Designing a minibinder for a bacterial DUF3997 domain-containing protein

Target sequence: MRIPSRAVILAGIFALSGCGNPDKLWEDGNYRVYKRPNSREIIMGYHFGDGGVLGLSEPTVTAAGANARHVVFQVNTSSNYYIVREAAGEGTTLGPFDDKEFENIRRQHSLPPFDWHLRQ

Starting binder, 68 residues: MIWRDIVRVIRERYNKNFFILPDPGDAILIDEDIITVDGRRFRIEVYRDPNGSPYLYIKVVEELPPEQ

Modelled complex:
């Protein structure tokens, strides 16, 4: 027996199963920044754990961050949003805010910094 | 809250992974459906990826009035 059947099967399966899955560029809990397969569209989503994802934003998410109470994200470098996390579900998303408004809101609600930025 | 139940109904009906998006982009329409969640009726459009991704894209188009 030169090669175990299980090893050959696993290599073939994983090589094929990687195609078409959305890339997760950032995540915190059930919130994820997704790059859609075969597309440049990058969105904020909430996954429910059973294979369904609720899109929470228009493309293109350019920054994200989180703490225990809030998620923050930015669309097209200029439109800022925050999410009030809840014990279950997608929470409440608020925005868009420009950078000036968002700086005030960040101080008022102790929002987290962006800890991820889209490379470019 | 309603979104968890909408997601569950779609998952049960189509048995595939999916994204709910307001604009499916270049995806290809493959079905139209009406789902009922907590007595509320929603018209949905179901799209596939043109490049064979295993994911569906779902647009929740409108809520319909109650049926008597």
């Amino acid at each position: 027996m030169r090669i175990p059947s299980r090893a050959v099967i696993l290599a073939g399966i994983f090589a094929l199963s990687g195609c078409g899955n959305p890339d997760k560029l950032w995540e915190d809990g059930n919130y994820r920044v997704y790059k859609r397969p075969n597309s440049r569209e990058i969105i904020m989503g909430y996954h429910f754990g059973d294979g369904g994802v609720l899109g929470l934003s228009e493309p293109t998410v350019t920054a994200a961050g989180a703490n225990a109470r809030h998620v923050v994200f930015q669309v097209n470098t200029s439109s800022n949003y925050y999410i009030v996390r809840e014990a279950a579900g997608e929470g409440t998303t608020l925005g868009p805010f420009d950078d000036k408004e968002f700086e005030n809101i960040r101080r008022q609600h102790s929002l987290p910094p962006f800890d991820w930025h889209l490379r470019q | 809250m309603i979104w968890r139940d909408i997601v569950r109904v779609i998952r049960e009906r189509y048995n595939k992974n999916f994204f709910i998006l307001p604009d499916p982009g270049d995806a290809i329409l493959i079905d139209e459906d009406i789902i009922t969640v907590d007595g509320r009726r929603f018209r949905i459009e179901v799209y596939r990826d043109p490049n064979g991704s295993p994911y569906l894209y779902i647009k929740v188009v409108e809520e319909l009035p109650p049926e008597q």

The binder's first strand, F18 to I20, pairs through backbone hydrogen bonds with the target's G51 to G55. On one side, the binder's first helix lies against target F48, D50, G52, L54 and E90. On the other, binder F19 and nearby loops meet target G20 to P22, Y34, R36 to N38 and I43.

None of these binders has been made or tested, and all structures and outcomes are computed. Every swap is in the binder, and each mutant is compared with the parent sequence, the best design up to that point.

1. What does F18Y/I20S do? Result: The mutant ranks far lower, with no reliable pose. In the parent sequence, both residues pair with the target strand, F18 resting on target G52 and I20 on target L54. Tyrosine adds a hydroxyl and serine removes nonpolar bulk, so either could unsettle this hydrophobic contact.

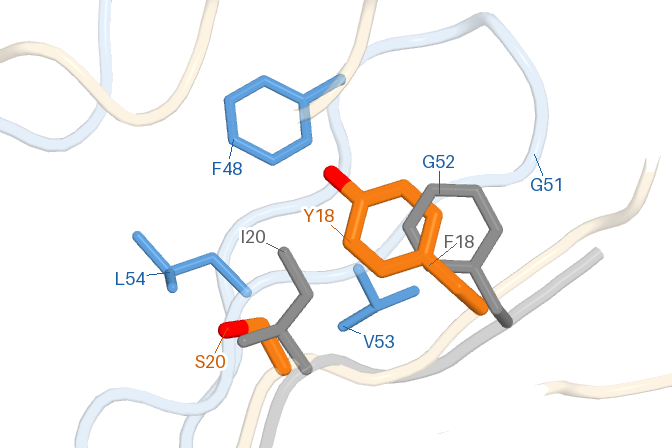
F18Y/I20S beside target F48 and G51 to L54, with old side chains gray, new ones orange and target residues blue. Only one of the repeated predictions is pictured each time, with dashes for its possible hydrogen bonds; a bond that most other predictions lack is treated as absent in the text.

2. How does the helix take R4F/R8W? Result: The predicted effect is negative. F4 lies against target F48 as the arginine did, and position 8 still only grazes target D50, while binder V7 loses contact with target G52. The rings add no contacts, and removing positive charge near an aspartate may carry a cost.

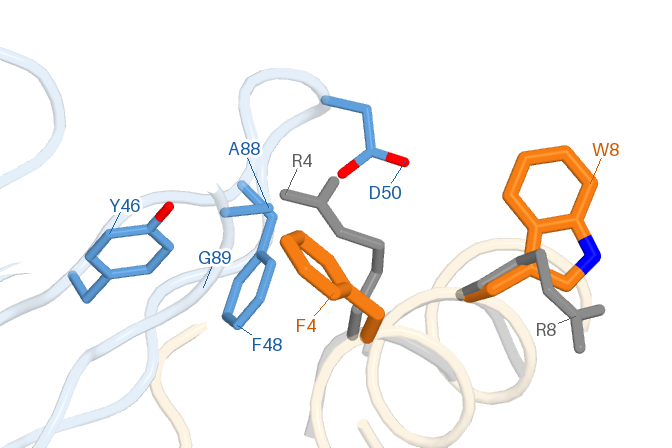
R4F/R8W with target Y46, F48, D50, A88 and G89.

3. What happens with L21K/P54I? Result: The pair is predicted to be severely damaging, and no dependable pose emerges. Binder L21 had only brushed target R36, I43 and G55, while binder P54 sat against target G20. Lysine near R36 could be repelled, and losing proline could loosen the loop, but the two effects cannot be separated.

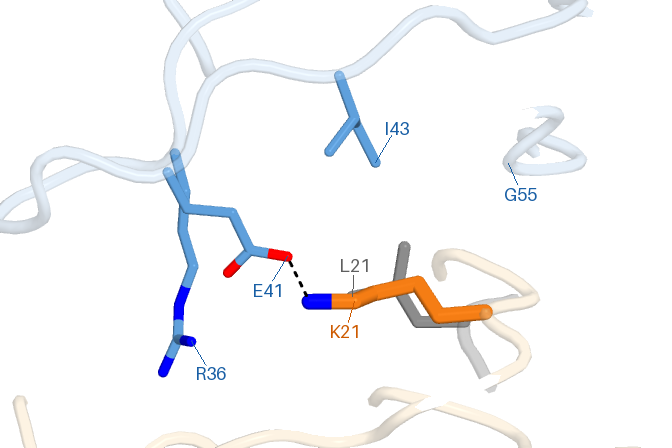
L21K with target R36, E41, I43 and G55.

4. What comes of R11K/D23N? Result: The modelled interface improves, and this mutant becomes the parent sequence. K11 keeps arginine's hydrogen bond to the backbone of target D50 and also packs against that residue. Loop position 23, previously without a stable contact, now lightly touches target R36. Both changes are modest, and neither can be credited alone.

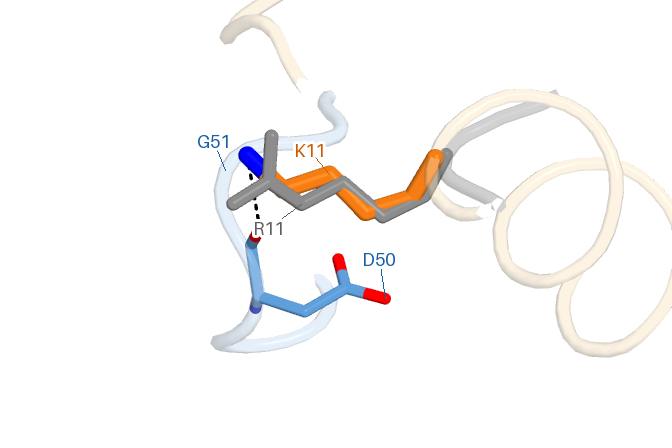
R11K with target D50 and G51.

5. How does F18Y/P54A fare? Result: It comes out far behind in the prediction, without a credible pose. The swaps alter the ring on target G52 and remove the proline on target G20. F18Y has now accompanied a lost pose twice, but so has replacing P54, leaving both under suspicion.

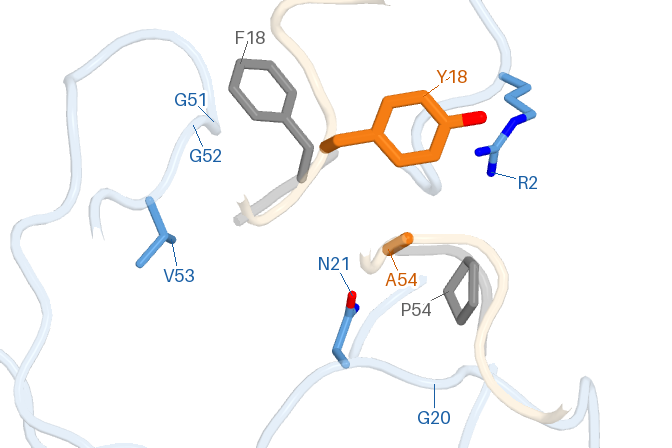
F18Y/P54A with target R2, G20, N21 and G51 to V53.

6. What is the effect of M1N/N51Q? Result: The mutant ranks higher and is the new parent sequence. Methionine hardly reached target E90, whereas N1 hydrogen-bonds to it, as suits an amide beside a carboxylate. Binder Q51 lies against target N38 as before, and binder K11 stops packing on target D50. The new bond is a plausible explanation, though it is not isolated.

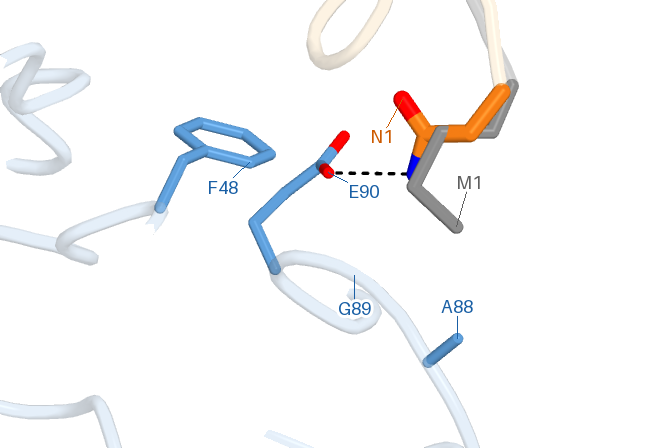
M1N with target F48, A88, G89 and E90.

7. Where does P54R/Y57Q leave the design? Result: The pair is predicted to be tolerated, ranking about level, and is not kept. R54 loses proline's contact with target G20, and Q57, on the fourth strand, trades packing on target R36 for a hydrogen bond. Binder F19 now reaches R36, but binder P24 loses its backbone bond to it, and binder S53 releases target G20 and P37. Gains may offset losses, and proline at 54 is evidently not essential to a modelled pose.

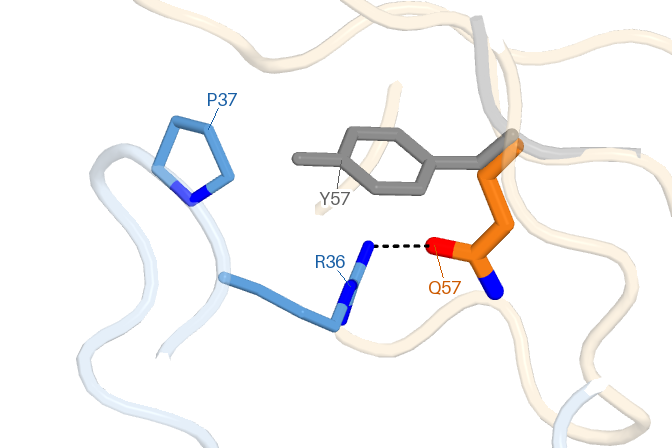
Y57Q with target R36 and P37.

8. What follows from N17D/D49N? Result: The modelled interface deteriorates. Binder D17 still rests on target G51. Binder D49 had packed and hydrogen-bonded with target N38, but N49 only skims target P37, and binder S53 loses its bond to target G20. The carboxylate may anchor this loop, although the new negative charge at 17, near target D50, could also matter.

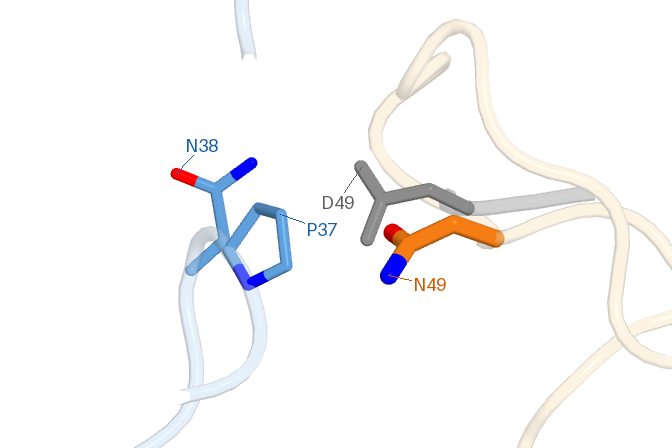
D49N with target P37 and N38.

9. What about V7W/K11Y in the helix? Result: The predicted effect is strongly negative. W7 touches target F48 and G52, just as the much smaller valine did. Y11 rests on target G51 and gives up the hydrogen bond to the D50 backbone that both arginine and lysine made. Crowding, the missing bond or both may be responsible.

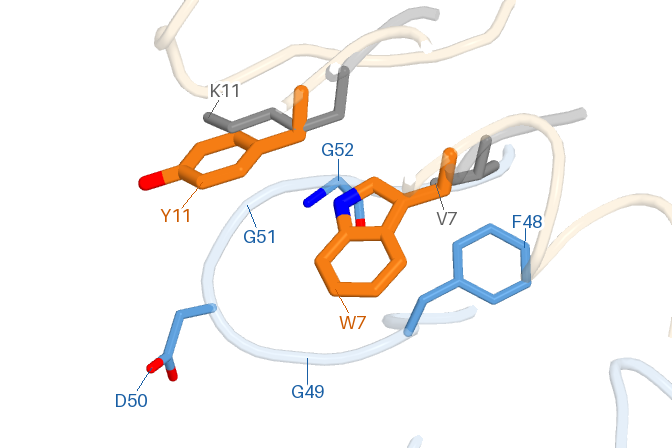
V7W/K11Y with target F48 through G52.

10. How does R4W/Y57F compare? Result: It ranks much lower. W4 extends beyond target F48 to A88 and G89, and F57 still packs against target R36. Elsewhere, binder P24 loses its bond to R36, and binder S53 leaves target G20 and P37. Those losses also appeared in mutant 7, which ranked level, so they are an incomplete explanation. Replacing R4 may contribute.

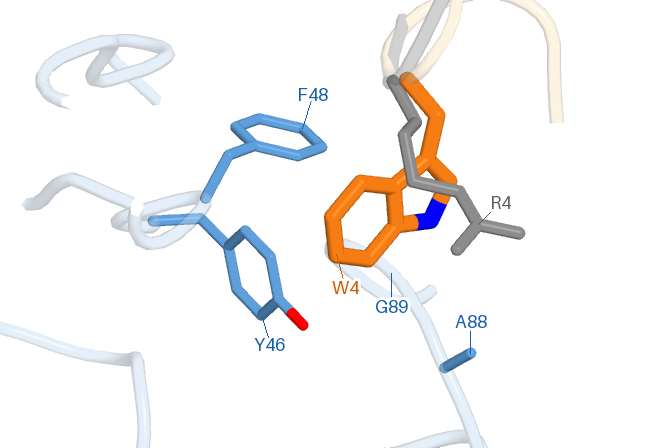
R4W with target Y46, F48, A88 and G89.

11. What does N1M/F19L bring? Result: This mutant falls far behind in the prediction. Restoring methionine removes the hydrogen bond to target E90. Binder F19 had spanned target P22, Y34, I43 and V53, whereas leucine reaches only I43 and V53. Binder K11 regains its packing on target D50, but that apparently cannot offset the lost bond and an underfilled hydrophobic patch.

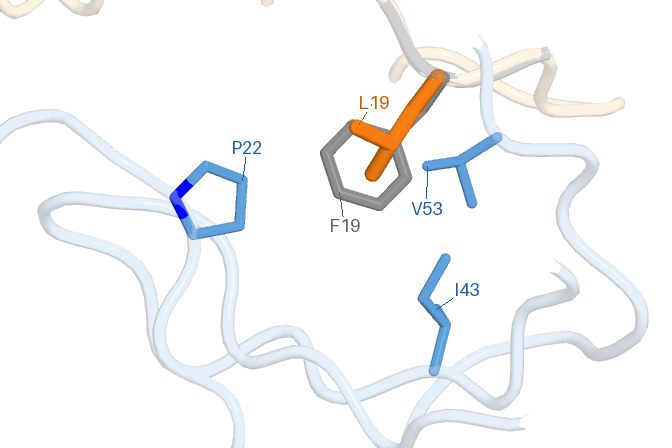
F19L with target P22, I43 and V53, the old binder laid onto the new pose.

12. What is the outcome of F19I/Y55I? Result: The pair is predicted to be damaging. I19 retains only target V53 from phenylalanine's patch. In the loop, binder I55 keeps tyrosine's contact with target P22 and adds P37, while binder K11 packs on target D50. Since position 55 gains contact, the smaller side chain at 19 is the likelier cause.

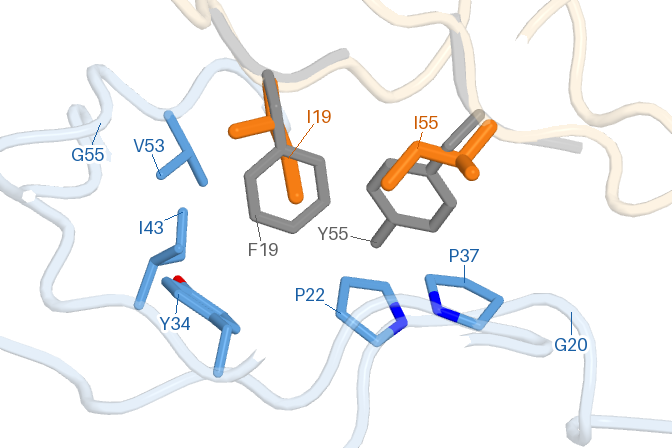
F19I/Y55I with target G20, P22, Y34, P37, I43, V53 and G55.

13. How does P22E/Y55L perform? Result: It is predicted to be advantageous and takes over as the parent sequence. Binder position 22 only brushes target E58, before and after. L55 packs against target P22 and P37, a good nonpolar match for proline rings, and binder Y57 gains a hydrogen bond to target R36. Isoleucine reached the same prolines in mutant 12, where F19I may have masked a benefit, though P22E could also contribute here.

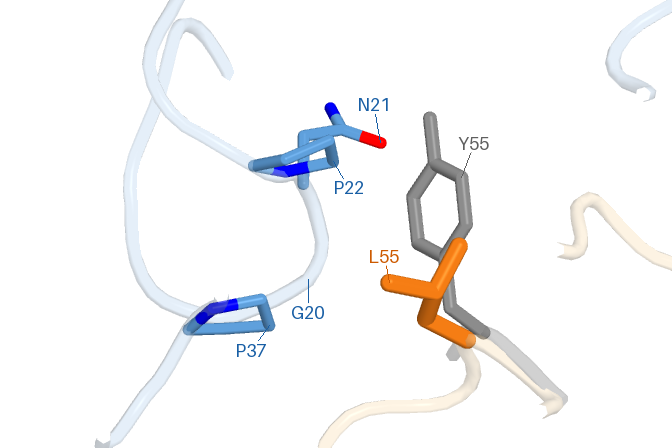
Y55L with target G20, N21, P22 and P37.

14. What does R4G/P54R change? Result: The modelled interface deteriorates sharply. G4 scarcely touches target F48, and R54 has no lasting contact. Binder D49 loses its bond to target N38 and binder S53 leaves target G20 and P37, although binder K11 gains packing on target D50. P54R was tolerated in mutant 7, in a different background, so suspicion falls on glycine, which removes a packing side chain and tends to destabilize helices.

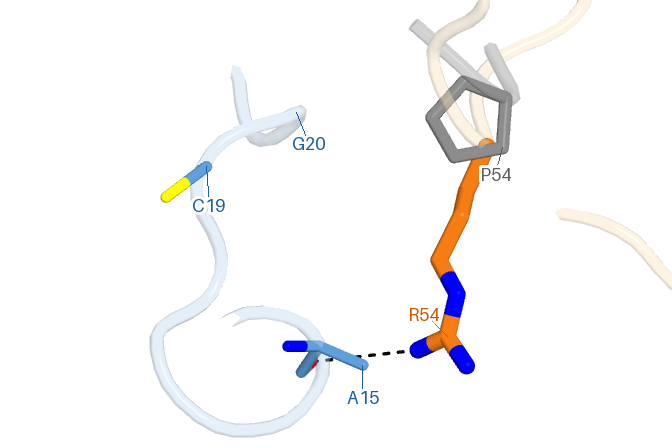
P54R with target A15, C19 and G20.

15. What results from F19W/Y57F? Result: The predicted effect is neutral, and the parent sequence stays. W19 keeps target Y34, I43 and V53, loses target P22 and adds K35, R36 and P37. F57 packs on R36 but lacks the hydroxyl to bond with it. Binder D26 forms a salt bridge with R36 as binder L21 stops packing there, and binder K11 packs on target D50. The patch seems to accept a larger ring, with gains and losses roughly balancing.

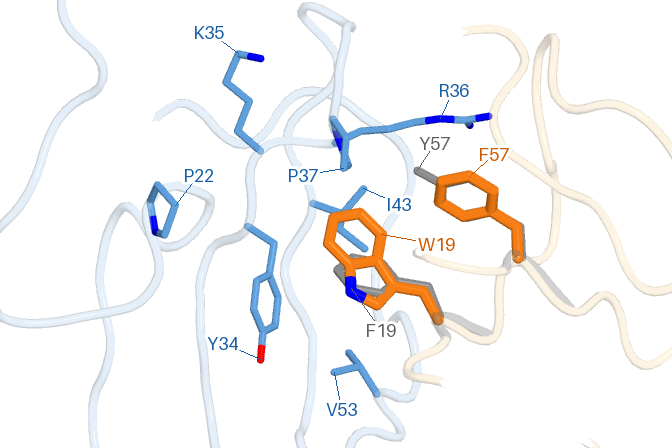
F19W/Y57F with target P22, Y34 to P37, I43 and V53.

16. How does the strand respond to F18V/I20F? Result: The mutant ranks far lower. The backbone pairing survives, but V18 no longer covers target G52, while F20 reaches target F48 as well as L54. The pose shifts, giving binder R4 a bond to the F48 backbone and a salt bridge with target D50. Binder D49 trades target N38 for a salt bridge with R36, and binder N1 and S53 lose their bonds to target E90 and G20. Moving the ring along the strand seems to reseat the binder less favorably.

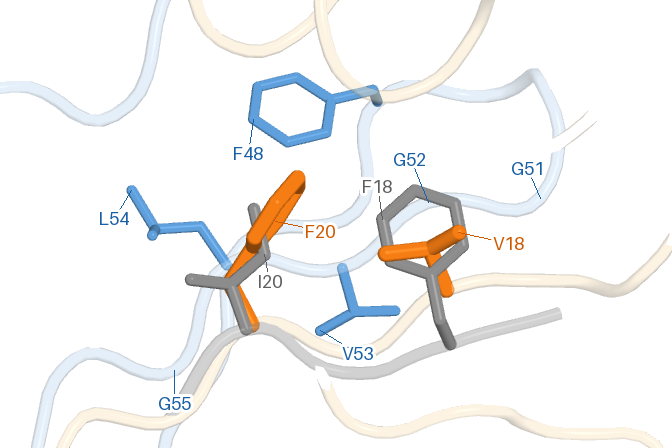
F18V/I20F with target F48 and G51 to G55.

17. What happens with F18I/I20M? Result: The predicted effect is heavily negative. Both positions keep their backbone bonds, and M20 packs on target V53 as well as L54. Binder K11 and L21 gain contact with target G51 and I43, respectively. Yet I18, like valine, leaves target G52 uncovered. A flat ring may fit over glycine better than a branched side chain, although I20 changes in both mutants too.

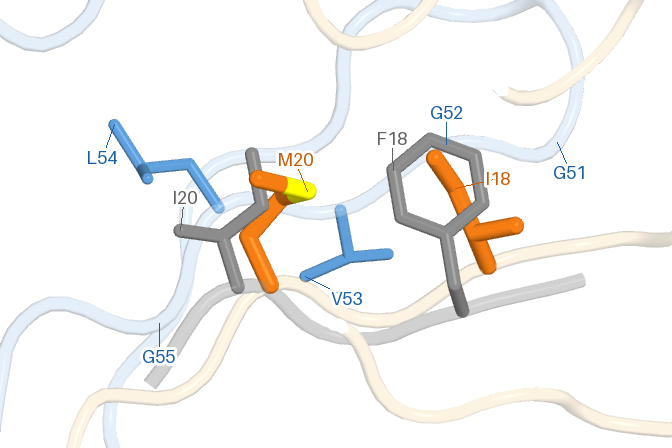
F18I/I20M with target G51 to G55.

The best design overall is mutant 13, which carries M1N/R11K/P22E/D23N/N51Q/Y55L. It ranks far higher than the starting binder, and its predicted interface is confident.

Final sequence: NIWRDIVRVIKERYNKNFFILENPGDAILIDEDIITVDGRRFRIEVYRDPQGSPLLYIKVVEELPPEQ

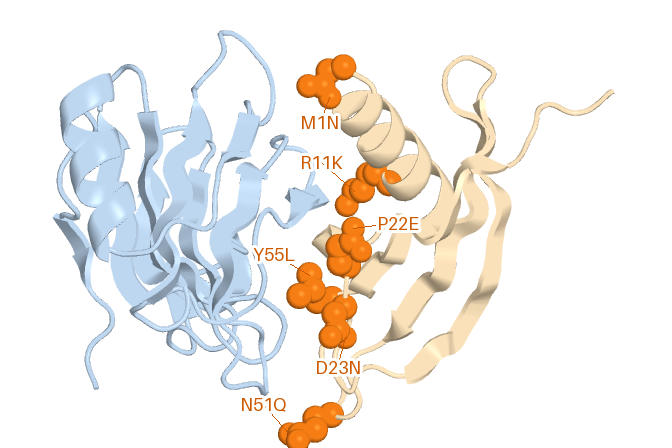
The final complex, with the target pale blue, the binder pale orange and side chains that differ from the start as orange spheres.

What does this target want from a binder? The predictions favor a strand paired with target G51 to G55, carrying phenylalanine at 18 over target G52, a large aromatic at 19 on the patch around target Y34, I43 and V53, and isoleucine at 20 against target L54. In the helix they favor arginine at 4 and compact valine at 7 beside target F48, with lysine at 11 bonding to the D50 backbone. Around the edges they favor asparagine at 1 for target E90, aspartate at 49 for target N38, leucine at 55 for target P22 and P37, and a residue at 57 that packs or bonds with target R36.

The predictions disfavor shrinking position 19, replacing F18 and I20, putting glycine at 4, or adding bulky aromatics at 4, 7 and 11. Changes at 21 and 54 also call for caution. Because every swap comes with a partner, each single-position preference remains an inference.